# Fitting a minibinder to the ATP synthase epsilon chain

How does a helix hold on to a surface where greasy side chains, exposed backbone and charges lie side by side? That is the problem posed by this site on a bacterial ATP synthase epsilon chain. Our 93-residue binder meets it with two helices and trails an aspartate-rich tail. All structures and binding outcomes here are computed, not measured.

Target: MRLTILSPRGKLLDSEVDSLIMPFKKGYIGIKNNHQSMTGLIMPGALWVKNKNKEEVRFVSNGFAEVKDNEILLLTDASEEKSKIDMKRAEESLKRAKARLLERDSNKKRAEESLKRAKARLDVVKGEFLNVVK

Starting binder: SDEVLEELEKLLYELKGEGVDREDIEDILQEVYSYFKFGPESPEDLIKKIRKLLKKKGYSDEEIEIIIELVKDVLERLEDDDDDDDDDDDDDD

Structure prediction before any mutation:
């Protein structure tokens, strides 16, 4: 399969892959060769990528994906390899989002979205998503 | 922000319906996505950029204008959004 990841800043990835696990809004979905055509919104989460004997994980933000004819197109606001995630910065973002959810007149929807992104980054860097998905 | 992504999905299928090459679709989607995320350009500058890209790729003037109308439709649907209290306190980007 071919995976292409596009962001507002440019193309982040374009490579051959054997299998994916993707964080669709309705849940994590495993994708292998000859998967049926589908599209859907992507939630902040882990993108697990297997190519040959290599298994890699990266963060993906809000997005949209199309799976068709062994081609996967992912549009996302951001994507980062596990090794490039700043854990301390993600922890600080998590704290700020939680504090905003406790404020009476804060924008709760925006705070909830920020919480999802920060939590997803932390899950990727800590490896915790792999135990849940599996 | 889900509205932008949904419009990009619609644009993808519209461009496929017009027979635009996959790699050119990717370039168009990326330019439109960048415009809505960063917004330093005017709609006219975005259109000019896409037109220039398609001319370099050898599309006819007729094909280019069809594609430009599809992009303009996306711009019109999203411009009355009053969107984006985007802020940087999330440290997403």
């Amino acid at each position: 399969m071919r995976l292409t990841i596009l962001s507002p800043r440019g193309k982040l990835l374009d490579s051959e892959v054997d299998s994916l696990i993707m964080p669709f809004k309705k849940g994590y979905i495993g994708i292998k060769n000859n998967h049926q055509s589908m599209t859907g919104l992507i939630m902040p989460g882990a993108l697990w990528v297997k190519n040959k004997n290599k298994e890699e994980v990266r963060f993906v933000s809000n997005g949209f994906a199309e799976v068709k004819d062994n081609e996967i197109l992912l549009l996302t606001d951001a994507s980062e390899e596990k090794s490039k995630i700043d854990m301390k910065r993600a922890e600080e973002s998590l704290k700020r989002a939680k504090a905003r959810l406790l404020e009476r007149d804060s924008n709760k929807k925006r705070a909830e979205e920020s919480l999802k992104r920060a939590k997803a980054r932390l899950d990727v860097v800590k490896g915790e998503f792999l135990n849940v998905v599996k | 922000s889900d509205e932008v992504l949904e419009e990009l999905e619609k644009l993808l299928y519209e461009l496929k319906g017009e027979g635009v090459d996959r790699e050119d679709i990717e370039d168009i989607l990326q330019e439109v996505y960048s415009y809505f995320k960063f917004g330093p350009e005017s709609p006219e500058d975005l259109i000019k950029k896409i037109r220039k890209l398609l001319k370099k790729k050898g599309y006819s003037d007729e094909e280019i204008e069809i594609i430009i109308e599809l992009v303009k439709d996306v711009l019109e649907r999203l411009e009355d959004d009053d969107d984006d209290d985007d802020d940087d306190d999330d440290d997403d980007d």

Each mutant is compared with the template, the best design so far. Substitutions are always in the binder.

## Mutant 1

Q: The binder's Leu5, in helix 1, rests on the target's Asn62 and Gly63. Is phenylalanine in its place beneficial, detrimental or neutral?

A: Beneficial, as predicted. The ring keeps those contacts and reaches the target's Phe64, probably covering more nonpolar surface. The binder's Asp2 also gains contacts with the target's Lys25 and Leu41. This becomes the template.

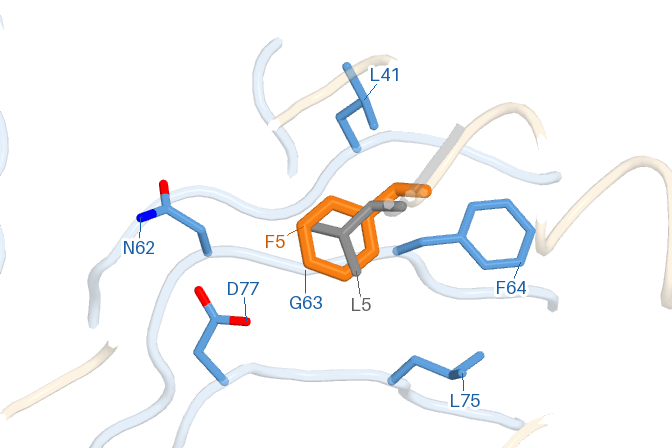
Phenylalanine (orange) in place of Leu5 (gray), with target residues including Asn62, Gly63 and Phe64 in blue. Each close-up shows one of several predicted models, with close polar atoms joined by dashes; the text follows the consensus of the predictions, so the two can differ.

## Mutant 2

Q: Ser34, in helix 2, hydrogen-bonds to the backbone of the target's Pro8. Imagine isoleucine there. How would affinity compare?

A: Predicted affinity is far lower. Isoleucine touches Pro8 but has no hydroxyl to offer it, and the binder's Gln30 and Tyr13 also lose hydrogen bonds. A small polar side chain seems to suit this spot.

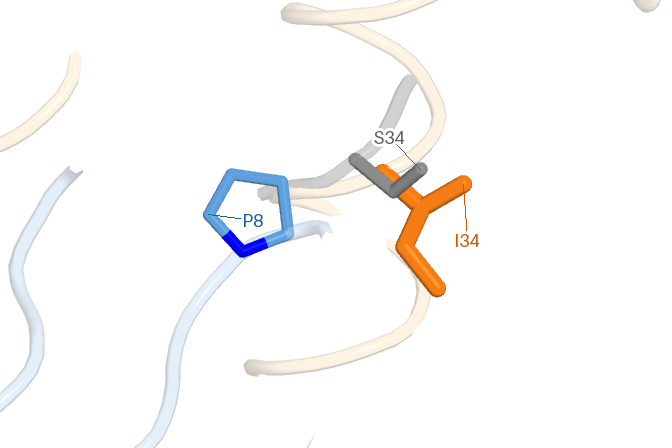
Isoleucine in place of Ser34, with the target's Pro8.

## Mutant 3

Q: Asp87, in the tail, has no steady target contact. Should we prioritize glutamate in its place?

A: There is no particular reason to; predicted binding hardly changes. The longer acid finds no lasting partner either.

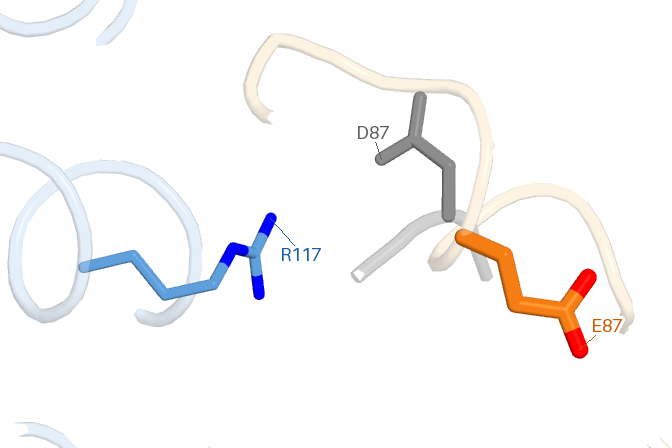
Glutamate in place of Asp87, with the target's Arg117.

## Mutant 4

Q: Arg22, in helix 2, forms a salt bridge with the target's Glu71. Does valine in its place improve binding?

A: No, the mutant is predicted to bind worse. Short and uncharged, valine only grazes Glu71, and the missing salt bridge is the likely cost.

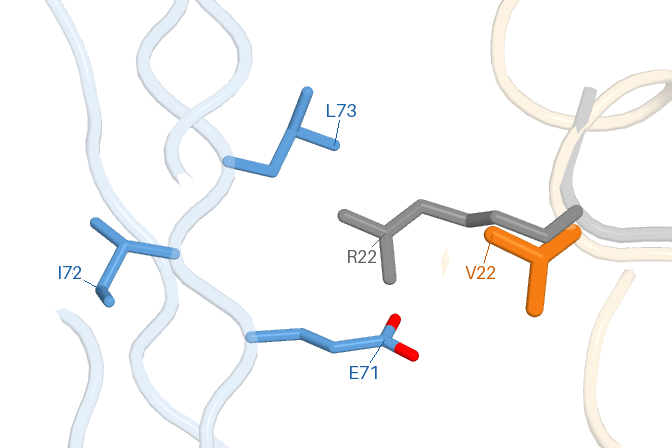
Valine in place of Arg22, with the target's Glu71, Ile72 and Leu73.

## Mutant 5

Q: Tyr33, in helix 2, lies against the target's Ser7, Pro8, Leu75 and Thr76, and hydrogen-bonds to Thr76 and Asp77. Does binding survive arginine in its place?

A: No, predicted binding weakens sharply. The mutant cannot be placed reliably on the target, so its contacts are unknown. A flexible, charged chain may be a poor stand-in for a ring in this partly nonpolar niche.

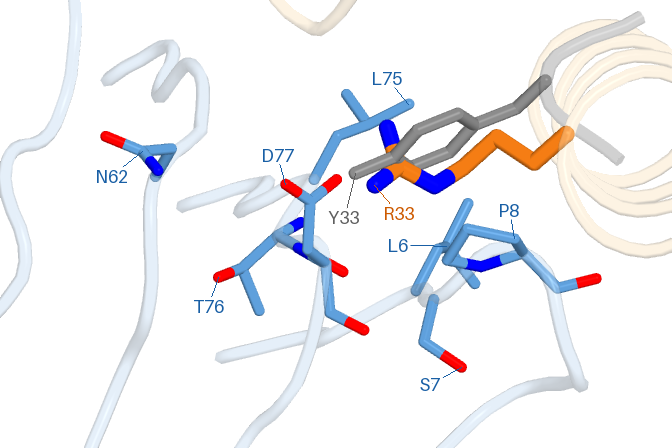
Arginine in place of Tyr33, laid onto the earlier pose, with the target's Pro8, Leu75, Thr76 and Asp77.

## Mutant 6

Q: Gln30, in helix 2, touches the target's Gly10 and hydrogen-bonds to the backbone of Ser7 and Pro8. What does leucine in its place do to affinity?

A: It greatly reduces predicted affinity. Leucine keeps only the Gly10 contact, apparently giving up the hydrogen bonds without new packing in return.

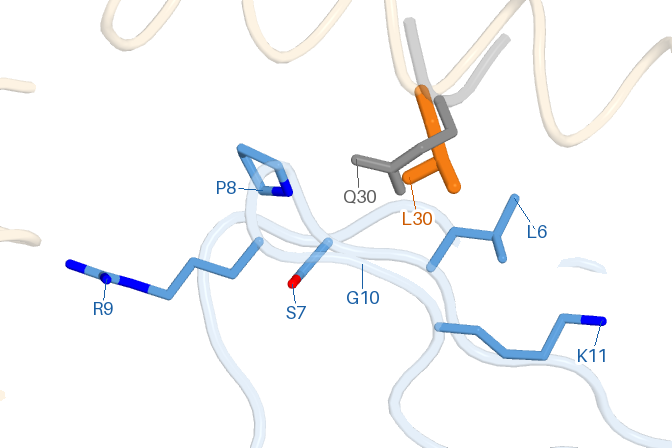
Leucine in place of Gln30, with the target's Ser7, Pro8 and Gly10.

## Mutant 7

Q: Tyr33 still sits between the target's Pro8 and its Leu75 to Asp77 stretch. Is histidine in its place beneficial, detrimental or neutral?

A: The prediction is beneficial. Histidine retains packing on Pro8, Leu75 and Thr76 and the hydrogen bond to Asp77's side chain, though not those to the backbone. The binder's Phe5 and Lys37 now reach Asp77, while Gln30 loses its bond to Ser7. The smaller ring may let the helices settle closer. This becomes the template.

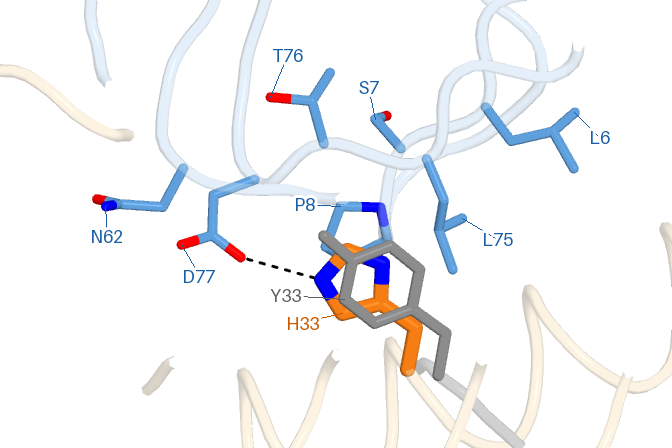
Histidine in place of Tyr33, with the target's Pro8, Leu75, Thr76 and Asp77.

## Mutant 8

Q: Lys16, in helix 1, pairs with the target's Glu66. Imagine arginine there. How would affinity compare?

A: Predicted affinity is comparable. Arginine keeps the salt bridge and touches the target's Lys68, so either positive residue seems to serve.

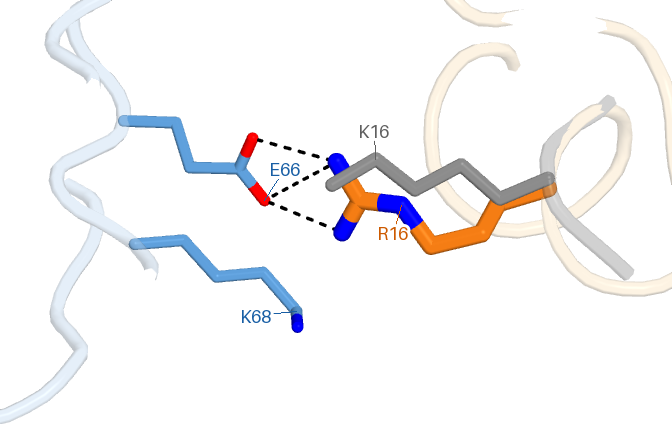
Arginine in place of Lys16, with the target's Glu66 and Lys68.

## Mutant 9

Q: Asp2, in helix 1, forms a salt bridge with the target's Lys25 and touches Leu41. Does glutamate in its place deserve priority?

A: Not particularly; computed binding is about the same. Both contacts persist, suggesting room for either acid.

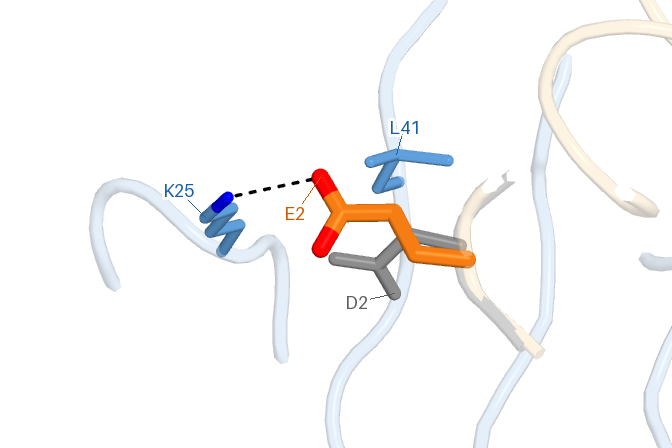
Glutamate in place of Asp2, with the target's Lys25 and Leu41.

## Mutant 10

Q: In the present template, Gln30 simply rests on the target's Gly10. Does isoleucine in its place improve binding?

A: Yes, predicted binding rises. Isoleucine keeps Gly10 and adds the target's Leu6, a contact leucine did not make. Its branching near the backbone may fit better, but the template also differs: with His33 present, glutamine has no steady hydrogen bonds to the target left to lose. This becomes the template.

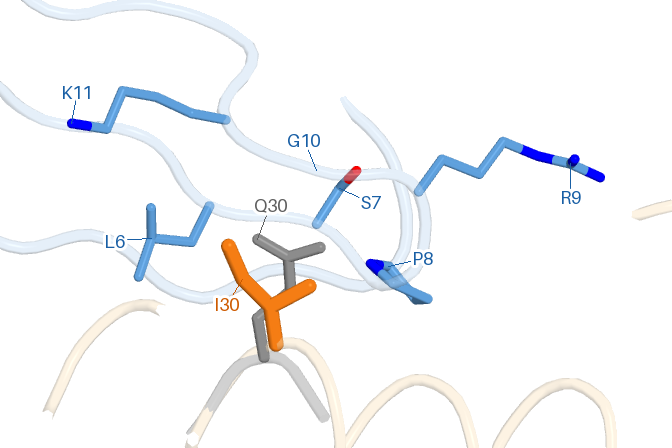
Isoleucine in place of Gln30, with the target's Leu6 and Gly10.

## Mutant 11

Q: Leu12, in helix 1, nestles against the target's Phe64, Glu66 and Leu73. Does binding survive alanine in its place intact?

A: No, it weakens in the prediction. Alanine makes no steady contact, and the binder's neighboring Tyr13 loses its hold too. A methyl group is probably too small to cover this greasy patch.

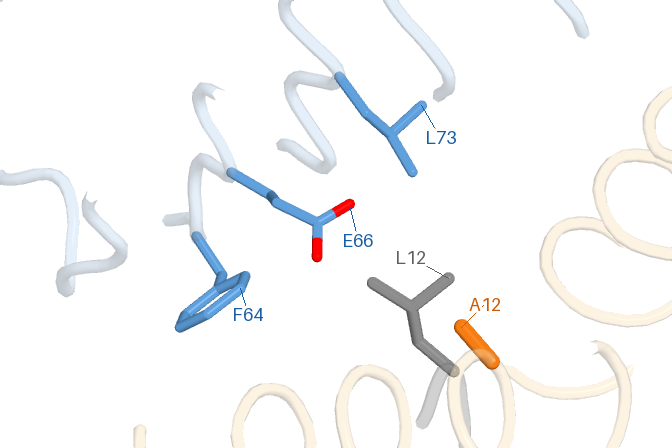
Alanine in place of Leu12, with the target's Phe64, Glu66 and Leu73.

## Mutant 12

Q: Lys16 still pairs with the target's Glu66, close to the positive Lys68. What does arginine in its place do on this template?

A: It leaves predicted affinity about where it was. The salt bridge and the nearby like charge both remain.

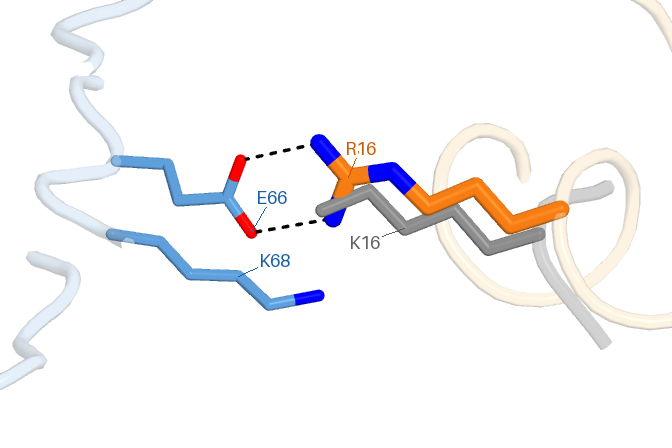
Arginine in place of Lys16, with the target's Glu66 and Lys68.

## Mutant 13

Q: Asp90, in the tail, has no lasting target partner in this template. Is methionine in its place beneficial, detrimental or neutral?

A: Neutral, by prediction. Methionine finds no partner either. Other tail aspartates pick up salt bridges to target arginines, with no evident benefit.

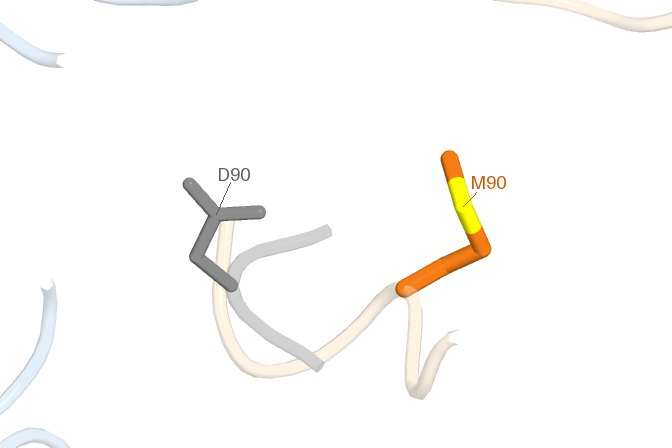
Methionine in place of Asp90, with the old binder laid onto the new pose and no target residue near enough to draw.

## Mutant 14

Q: Asp87 now just brushes the target's Arg110. Imagine leucine there. How would affinity compare?

A: Expected affinity is roughly unchanged. Leucine makes no steady contact, and the acid it replaces probably contributed little.

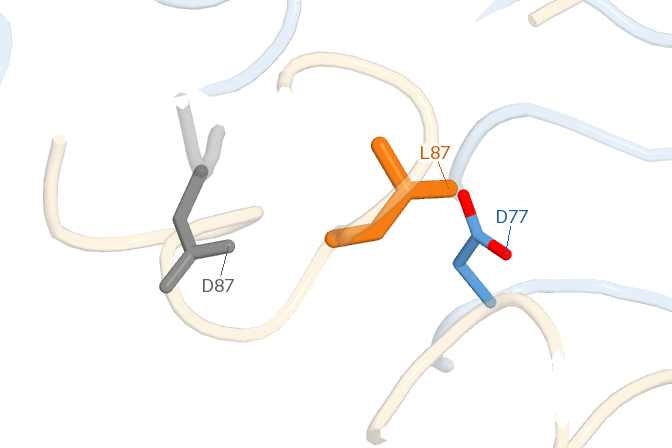
Leucine in place of Asp87, with the old binder laid onto the new pose and the target's Asp77 shown.

## Mutant 15

Q: Arg22 retains its salt bridge to the target's Glu71. Should we prioritize lysine in its place?

A: Nothing argues for it; predicted binding is much the same. Lysine keeps the bridge that valine lost, suggesting that a long, positive side chain is what counts.

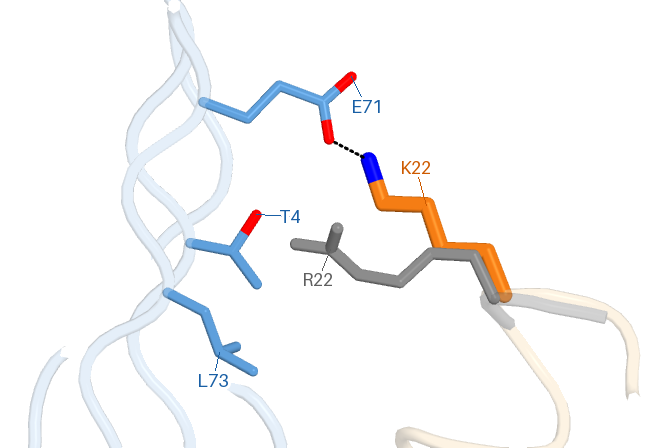
Lysine in place of Arg22, with the target's Thr4, Glu71 and Leu73.

## Mutant 16

Q: Tyr13, in helix 1, touches the target's Thr39 and hydrogen-bonds to Glu66. Does aspartate in its place improve binding?

A: No, predicted binding stays about level. Both contacts vanish and a negative charge lands near Glu66, so the contacts do not explain this tolerance.

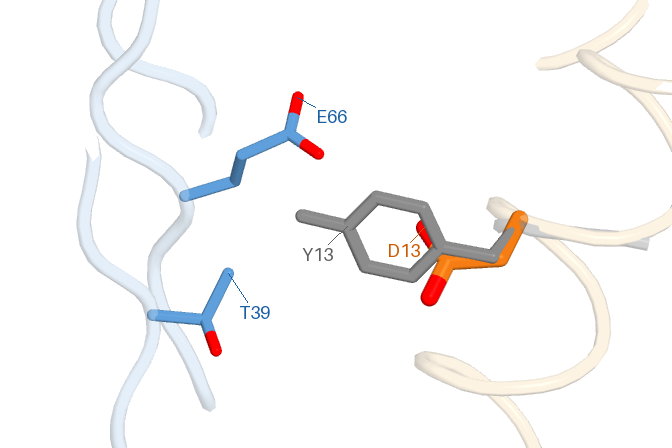
Aspartate in place of Tyr13, with the target's Thr39 and Glu66.

## Mutant 17

Q: Leu8, in helix 1, leans on the target's Leu75. Does binding survive methionine in its place?

A: Yes, it is predicted to stay intact. Methionine also meets Leu75, as suits a nonpolar side chain of similar size.

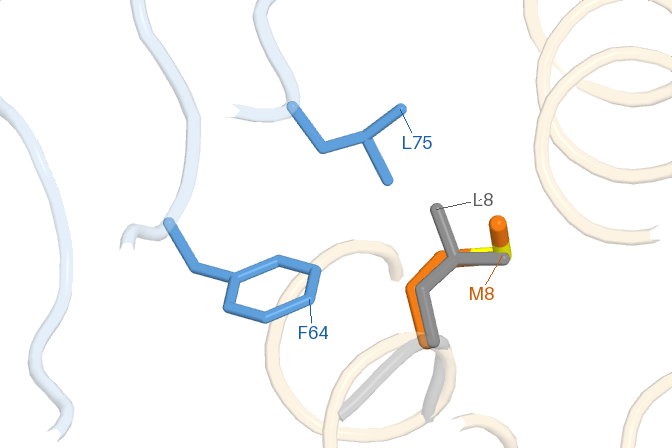
Methionine in place of Leu8, with the target's Phe64 and Leu75.

## The best design

Mutant 10 is the best overall, carrying Phe5, Ile30 and His33. It is predicted to bind far better than the starting binder, with a confidently modelled interface.

Final binder: SDEVFEELEKLLYELKGEGVDREDIEDILIEVHSYFKFGPESPEDLIKKIRKLLKKKGYSDEEIEIIIELVKDVLERLEDDDDDDDDDDDDDD

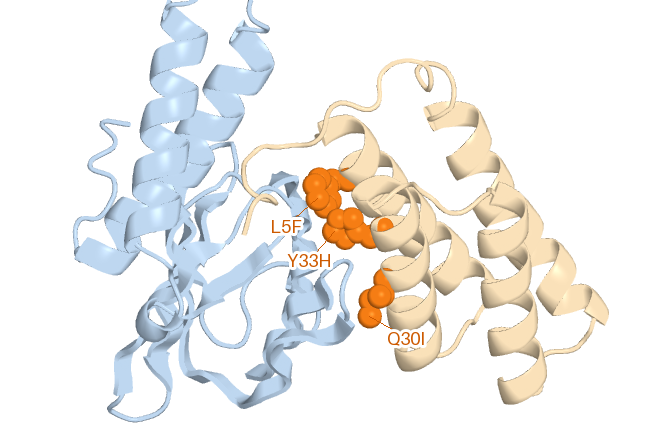
The final complex, with the target pale blue, the binder pale orange and the changed side chains as orange spheres.

## What this target wants

On binder helix 1, the predictions favor substantial nonpolar side chains against the target's Phe64: phenylalanine at position 5 and leucine rather than alanine at 12. Position 8 accepts leucine or methionine against the target's Leu75.

On helix 2, they favor isoleucine at 30 beside the target's Leu6 and Gly10, a compact histidine ring at 33 between its Pro8 and Asp77, and serine at 34 for Pro8's backbone. Position 22 does best with arginine or lysine facing the target's Glu71, and either serves at 16 facing Glu66. Positions 2 and 13 and the tested tail sites tolerate the changes tried, without predicted gain.

The predictions argue against shrinking Leu12 or putting valine at 22. The steepest predicted losses come from arginine at 33, isoleucine at 34 and, at least alongside Tyr33, leucine at 30, all near the target's Pro8 loop.